# Antibody mutations against PTS sugar transporter subunit IIA

The target was PTS sugar transporter subunit IIA from Vibrionaceae.

Target sequence: MVIQISGGRVIATMHEVMVKLQENRATLQAQVDDISILAAAKMLVVSGGSINWSISLETDENVQALSDATGIAAKE

Starting antibody Fv, numbered sequentially along each chain: VH: EVQLVQSGAEVKKPGESLKISCKGSGYTFTAYPMAWVRQMPGKGLEWMGMINAKELDSKYSPSFQGQVTISADKSITTAYLQWSSLKASDTAMYYCARLSSSLGKAMDYWGQGTLVTVSS VL: DIVMTQTPLSSPVTLGQPASISCRSSQSLQFGNPTIYLSWLQQRPGQPPRLLIYKLSNRASGVPDRFSGSGAGTDFTLKISRVEAEDVGVYYCMQNDRGPVTFGGGTKVEIK

Structure prediction before any mutation:
Amino acid sequence: MVIQISGGRVIATMHEVMVKLQENRATLQAQVDDISILAAAKMLVVSGGSINWSISLETDENVQALSDATGIAAKE
Amino acid sequence: EVQLVQSGAEVKKPGESLKISCKGSGYTFTAYPMAWVRQMPGKGLEWMGMINAKELDSKYSPSFQGQVTISADKSITTAYLQWSSLKASDTAMYYCARLSSSLGKAMDYWGQGTLVTVSS
Amino acid sequence: DIVMTQTPLSSPVTLGQPASISCRSSQSLQFGNPTIYLSWLQQRPGQPPRLLIYKLSNRASGVPDRFSGSGAGTDFTLKISRVEAEDVGVYYCMQNDRGPVTFGGGTKVEIK
Repeated sequence: MVIQISGGRVIATMHEVMVKLQENRATLQAQVDDISILAAAKMLVVSGGSINWSISLETDENVQALSDATGIAAKE
Repeated sequence: EVQLVQSGAEVKKPGESLKISCKGSGYTFTAYPMAWVRQMPGKGLEWMGMINAKELDSKYSPSFQGQVTISADKSITTAYLQWSSLKASDTAMYYCARLSSSLGKAMDYWGQGTLVTVSS
Repeated sequence: DIVMTQTPLSSPVTLGQPASISCRSSQSLQFGNPTIYLSWLQQRPGQPPRLLIYKLSNRASGVPDRFSGSGAGTDFTLKISRVEAEDVGVYYCMQNDRGPVTFGGGTKVEIK
């Protein structure tokens, strides 16, 4: 699944998520077991790895798409 | 030894509620998500959804969203599948299966199944 | 949803002869990921399903080497090199590359 966001895209499967930020050519990666999806805030949150990070998913449609692709339920 | 032991067969009438269980043993329950799979009589397998046993959050197949509730109780290492109002079309065999990260989240151990019969 | 289509529906096989089961996905399972998350399950009569193959070609513990999985893209195959009486049952392919998890319709292997 490829999900478009401002300044990049999120690539997701049931196993991992990658965020590619175009301008700086930066890539953030996480295993699905380390992610949380916050529905109200529209955020992808990653914790439990080497670094903690988060990024806005911007829309409810993107929250749903990420939840569907990863099999991770969104939290309120 | 890893075991998934499901609750016994159920005979119900339409409109009744039901909660069936799947108790895991022989492994760290919170390390393996649990899935529920339906098999209608004489038919194939359908993935209903799963629960993350650590975070206790559930994800459903679109076909089952709003039709069932998947839950778990970590303290007794048990996952649940429940209906608020059964229909005759819910007559099926229901399996629990755990997901293994080392096997690419394949369903490596399966419960024995719980037969649910819903008839007037 | 990724639709998984199995052929044949039924495969009558003479003991000791090979069997080959096809599974086709509606979308490539090599999307954004080098690993192919395709599994094969066996369901013997009256029993729960049992994992045979995970990640395309890896045999699960206790699965004999007469079972092998292969494929790429959208086309996948389970082979049984020499069918034995205990191999009677229904075989399902399963993808868990993208949610929701989906199964093929099943292929019945039987002795003729």

Every structure and binding effect described here was computed rather than measured.

## Heavy Ser101→Asn

The first design made the mutation heavy Ser101→Asn in CDR-H3, and predicted affinity stayed about level. Serine only grazed the target's Asp33, and so did asparagine. Exchanging these polar side chains added no real contact, and the starting antibody remained the best design so far.

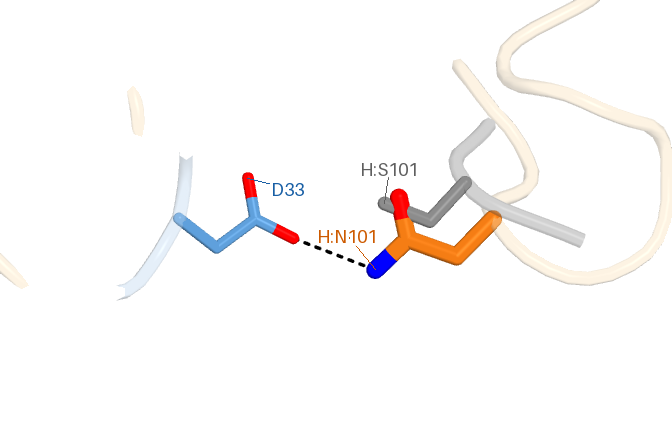
Heavy Ser101→Asn, with the old side chain in gray, the new one in orange and the target's Asp33 in blue. In every panel, a dashed line is a polar contact in that particular model; the text goes by what most predictions agree on, which may be fewer bonds.

## Light Tyr37→Leu

Light Tyr37→Leu, in CDR-L1, brought a predicted loss. Tyrosine had rested against His15 in a target loop, whereas the leucine design could not be placed reliably on the target. A flat aromatic ring may suit histidine better than a shorter, branched side chain does.

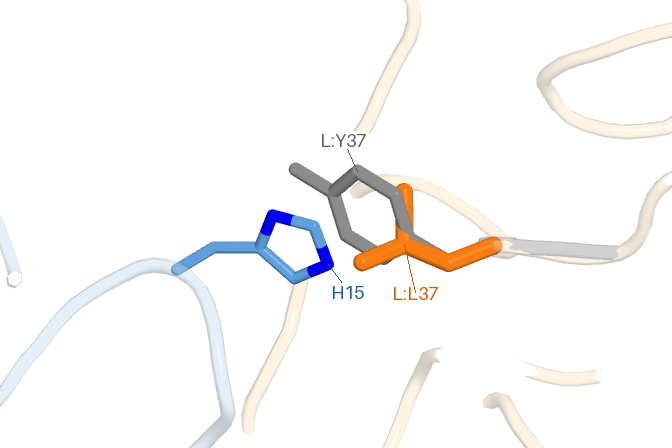
Light Tyr37→Leu laid onto the earlier design's pose, beside target His15.

## Heavy Lys59→Asp

Predicted affinity fell with heavy Lys59→Asp in CDR-H2. Lysine had formed a salt bridge with the target's Asp68, hydrogen-bonded to its Ser67 and lain against its Gly71. The new complex was too uncertain to read, but aspartate probably faced repulsion from Asp68, where lysine had offered the opposite charge.

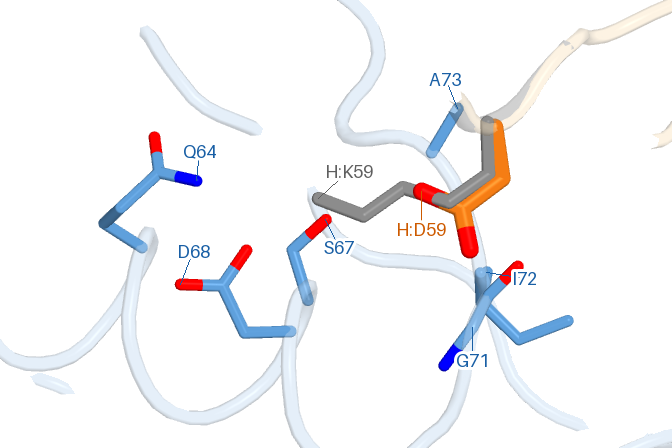
Heavy Lys59→Asp laid onto the earlier design's pose, near target Ser67, Asp68 and Gly71.

## Light Val101→Trp

In CDR-L3, light Val101→Trp lowered predicted affinity. Valine had made a hydrophobic contact with the target's Met14, and no dependable binding arrangement emerged with tryptophan. Its double ring is also hydrophobic, but may have been too bulky for the space.

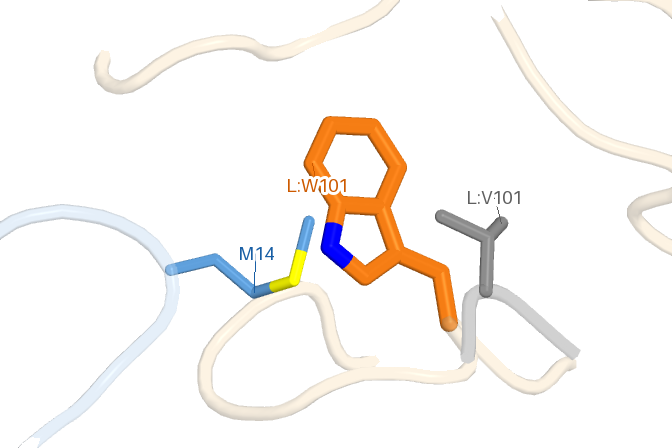
Light Val101→Trp beside target Met14.

## Heavy Lys105→Phe

Heavy Lys105→Phe gave a predicted loss. This CDR-H3 lysine had hydrogen-bonded to the backbone of the target's Met14, leaned on its His15 and formed a salt bridge with its Asp33. The phenylalanine design had no trustworthy placement, perhaps because the ring could replace neither polar interaction.

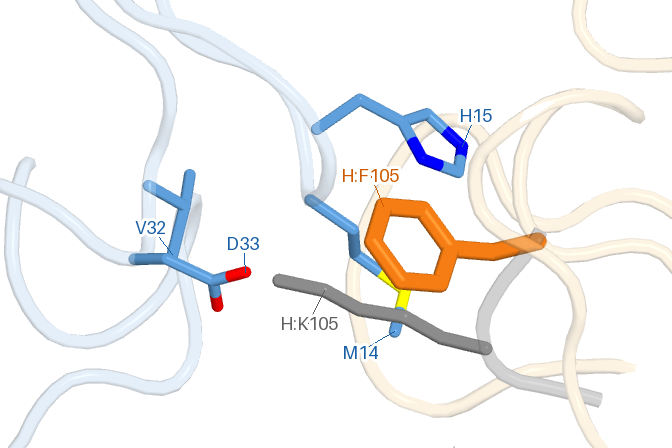
Heavy Lys105→Phe with target Met14, His15, Val32 and Asp33.

## Heavy Gly104→Thr

With heavy Gly104→Thr, also in CDR-H3, predicted affinity fell. Glycine had only brushed the target's His15, and the threonine design's position was uncertain, so contacts did not explain the loss. The loop may need glycine's small size or backbone freedom. The starting antibody was still the best design so far.

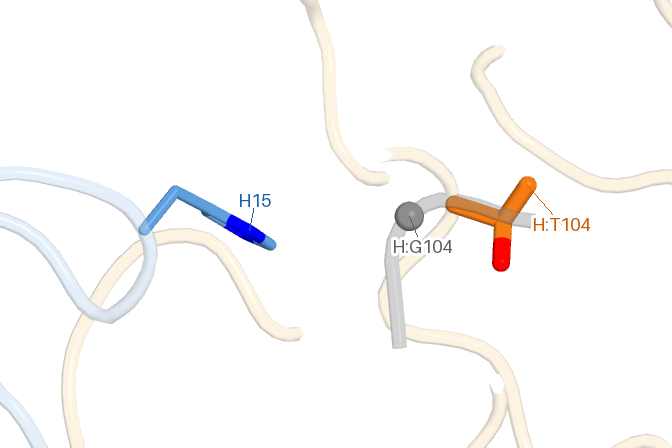
Heavy Gly104→Thr laid onto the earlier design's pose, next to target His15.

## Light Gly99→Tyr

Light Gly99→Tyr, in CDR-L3, produced a large predicted gain. Glycine had made a backbone-to-backbone hydrogen bond with the target's Ala69. Tyrosine instead lay against Met14 in the target's loop and Thr70 in its helix, suggesting that the broad ring covered surface glycine had left bare.

Nearby, heavy Lys105 and light Asn96 also settled against target Met14, although Lys105 lost its salt bridge to target Asp33. Heavy Lys59 gained a hydrogen bond to the backbone of target Asp68 and lost contact with Gly71. The mutation was carried forward.

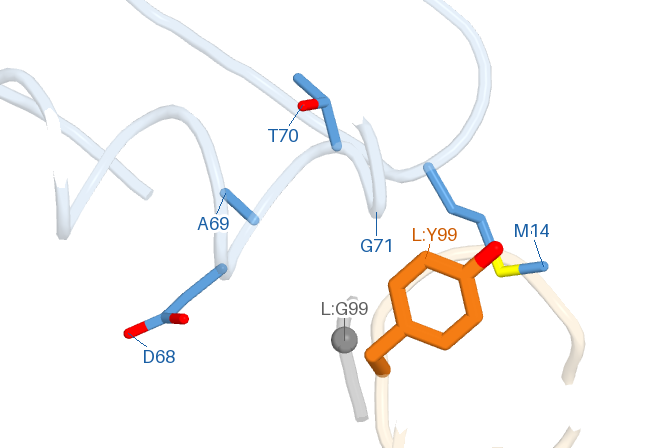
Light Gly99→Tyr with target Met14, Ala69 and Thr70.

## Light Gly32→Leu

Predicted affinity rose when light Gly32→Leu was added in CDR-L1. Glycine had scarcely reached the target's Glu16 and Met18, while leucine nestled against both, as well as Ile11 and Thr13. These target residues lie mostly in strands, and even the polar ones offer some carbon surface, which probably suited a hydrophobic side chain. Light Leu32 joined Tyr99 in the best design so far.

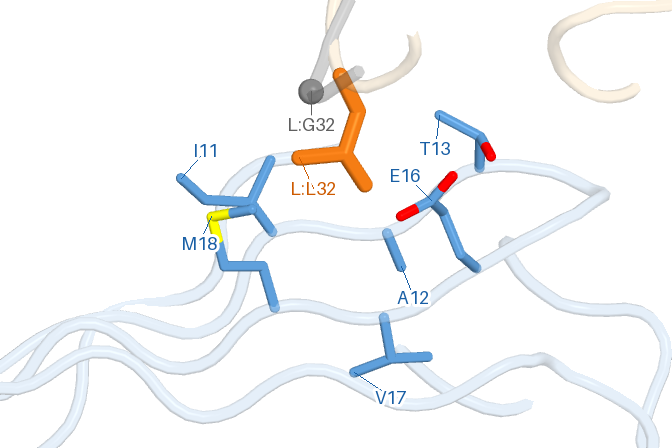
Light Gly32→Leu among target Ile11, Thr13, Glu16 and Met18.

## Light Asn33→Gly

The neighboring mutation, light Asn33→Gly, gave a predicted gain. Asparagine had pressed against the target's Glu16, which glycine only skimmed, but light Leu32 now also reached target Ala12. Removing the side chain may have let CDR-L1 seat its leucine more snugly. This design, with light Leu32, Gly33 and Tyr99, became the best so far.

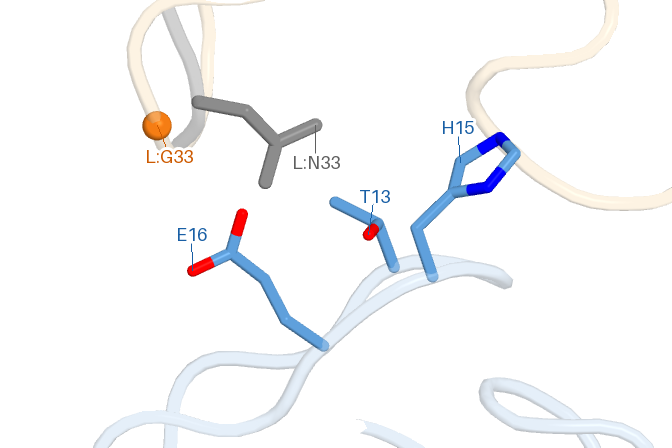
Light Asn33→Gly near target Thr13, His15 and Glu16.

## Light Phe31→Arg

Light Phe31→Arg, in CDR-L1, caused a large predicted loss. In the best design so far, phenylalanine sat against the target's Val2, Ile11 and Thr13. Arginine made only glancing contact with target Met1 and Val2. A flexible, charged side chain was probably a poor substitute for a ring on this largely hydrophobic patch.

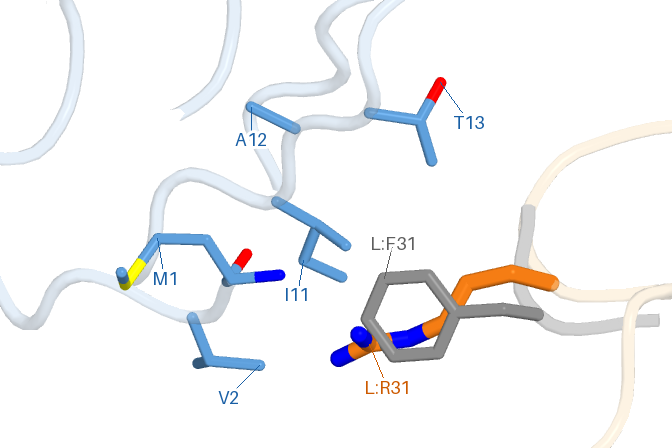
Light Phe31→Arg with target Met1, Val2, Ile11 and Thr13.

## Light Arg98→Gly

With light Arg98→Gly in CDR-L3, predicted affinity fell sharply. Arginine had lain against the target's Thr13, whereas glycine merely brushed its Met14. Light Leu32 also lost contact with target Ala12, and light Val101 with Met14. Arginine may therefore have helped position its neighbors besides supplying a contact itself.

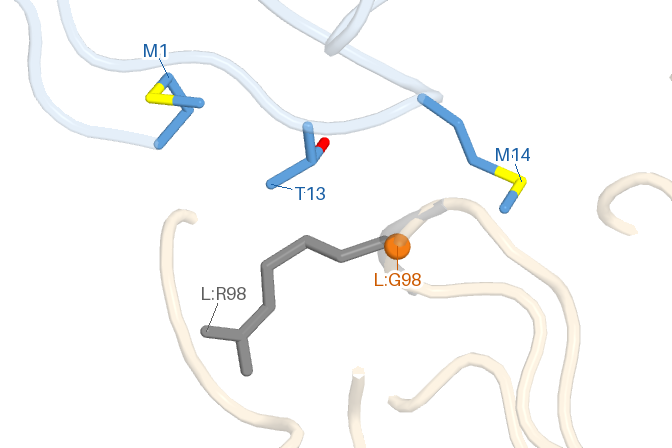
Light Arg98→Gly beside target Met1, Thr13 and Met14.

## Light Tyr99→Gly

Light Tyr99→Gly restored the starting residue, at a large predicted loss. Tyrosine's packing against the target's Met14 and Thr70 shrank to a faint touch on Met14. Heavy Lys105 regained its salt bridge to target Asp33 but stopped resting on Met14. Heavy Lys59 lost its bond to the backbone of target Asp68, and light Leu32 its contact with target Ala12. The ring and the packing around it appeared to be worth more than the recovered salt bridge.

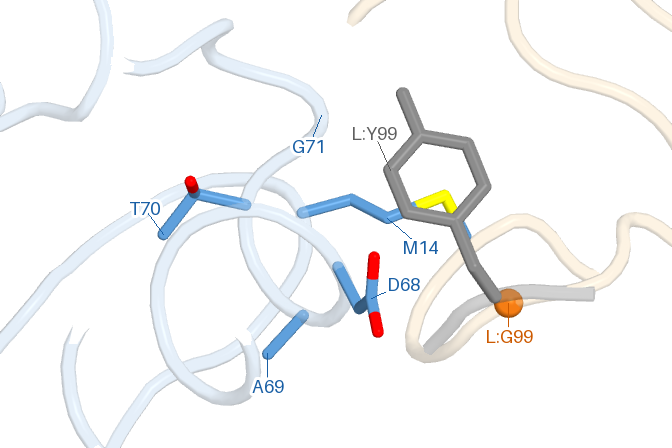
Light Tyr99→Gly with target Met14, Asp68 and Thr70.

## Light Tyr99→Arg

Predicted affinity fell steeply with light Tyr99→Arg. Arginine still reached the target's Met14, but contacted Gly71 in place of Thr70. Heavy Lys59 lost its bond to the backbone of target Asp68, and heavy Lys105 its packing against Met14. Together with the glycine result, this suggested that size alone was not enough and that the site favored an uncharged aromatic ring.

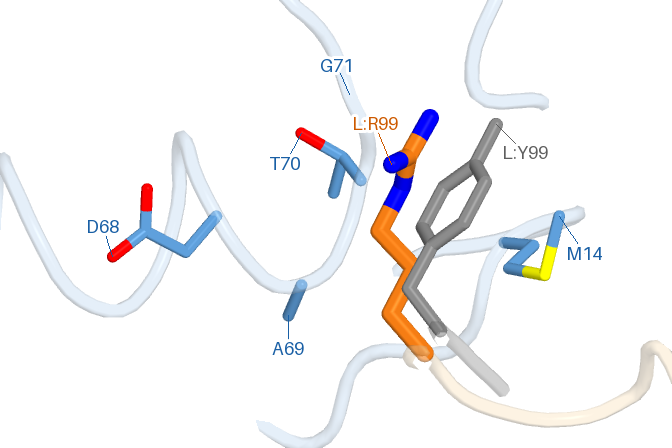
Light Tyr99→Arg near target Met14, Thr70 and Gly71.

## Light Arg98→Thr

Light Arg98→Thr led to a large predicted loss. Like glycine, threonine gave up arginine's contact with the target's Thr13 and only grazed its Met14, while light Val101 again lost its hold on Met14. Since both replacements were short, arginine's reach may have mattered, though a role for its charge could not be excluded.

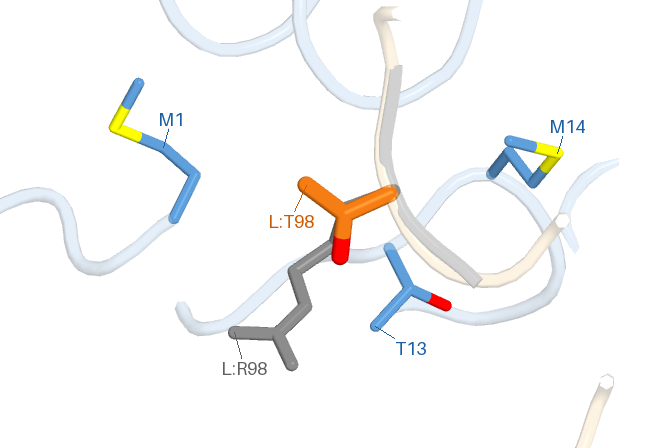
Light Arg98→Thr with target Met1, Thr13 and Met14.

## Light Asp97→Gln

In CDR-L3, light Asp97→Gln lowered predicted affinity greatly. Glutamine kept aspartate's backbone-to-backbone hydrogen bond with the target's Met14 and added contact with its Thr13. However, light Arg98 lost its own contact with Thr13, and light Leu32 no longer reached target Ala12. The longer, neutral side chain may have displaced the arginine or removed a charge that helped orient it.

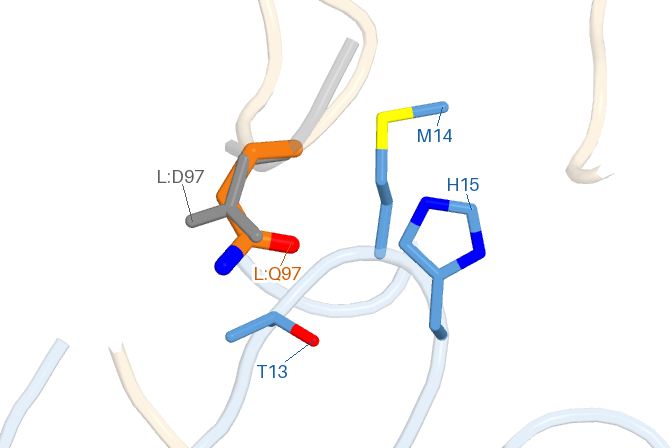
Light Asp97→Gln beside target Thr13, Met14 and His15.

## Light Gly32→Leu, Asn33→Gly and Gly99→Tyr together

The best design overall carried light Gly32→Leu, Asn33→Gly and Gly99→Tyr, with the heavy chain unchanged. It showed a large predicted gain over the starting antibody, and its interface was modelled with confidence.

Final sequence: VH: EVQLVQSGAEVKKPGESLKISCKGSGYTFTAYPMAWVRQMPGKGLEWMGMINAKELDSKYSPSFQGQVTISADKSITTAYLQWSSLKASDTAMYYCARLSSSLGKAMDYWGQGTLVTVSS VL: DIVMTQTPLSSPVTLGQPASISCRSSQSLQFLGPTIYLSWLQQRPGQPPRLLIYKLSNRASGVPDRFSGSGAGTDFTLKISRVEAEDVGVYYCMQNDRYPVTFGGGTKVEIK

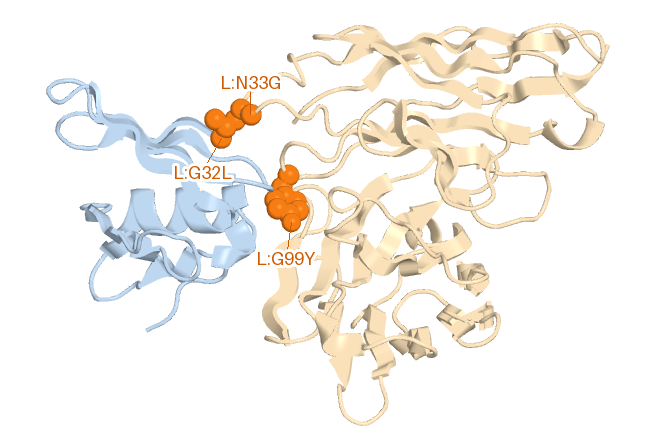
The whole final complex, with the target in pale blue, the antibody in pale orange and the side chains that differ from the start as orange spheres.

## What this target wants from a binder

The predictions favored close packing around the target's loop of Thr13, Met14 and His15. On the light chain, that meant aromatic Tyr99 spanning target Met14 and Thr70, compact Val101 against Met14, aromatic Tyr37 against His15 and long Arg98 against Thr13. Light Asn96 and Asp97 added backbone hydrogen bonds to the same loop. Over the adjoining target strands, hydrophobic light Phe31 and Leu32 were preferred, with a flexible glycine at light position 33.

On the heavy chain, the predictions favored lysines at 59 and 105, hydrogen-bonding to the target backbone at Asp68 and Met14 respectively. Heavy Asp57 also contacted target Ala73, but was never varied.

The modelled losses argued against an acid at heavy 59, added bulk at heavy 104 or light 101, and a nonpolar ring at heavy 105. They also argued against giving up the rings at light 31, 37 and 99, shortening light Arg98, or adding a contact at light 97 at the expense of its neighbors.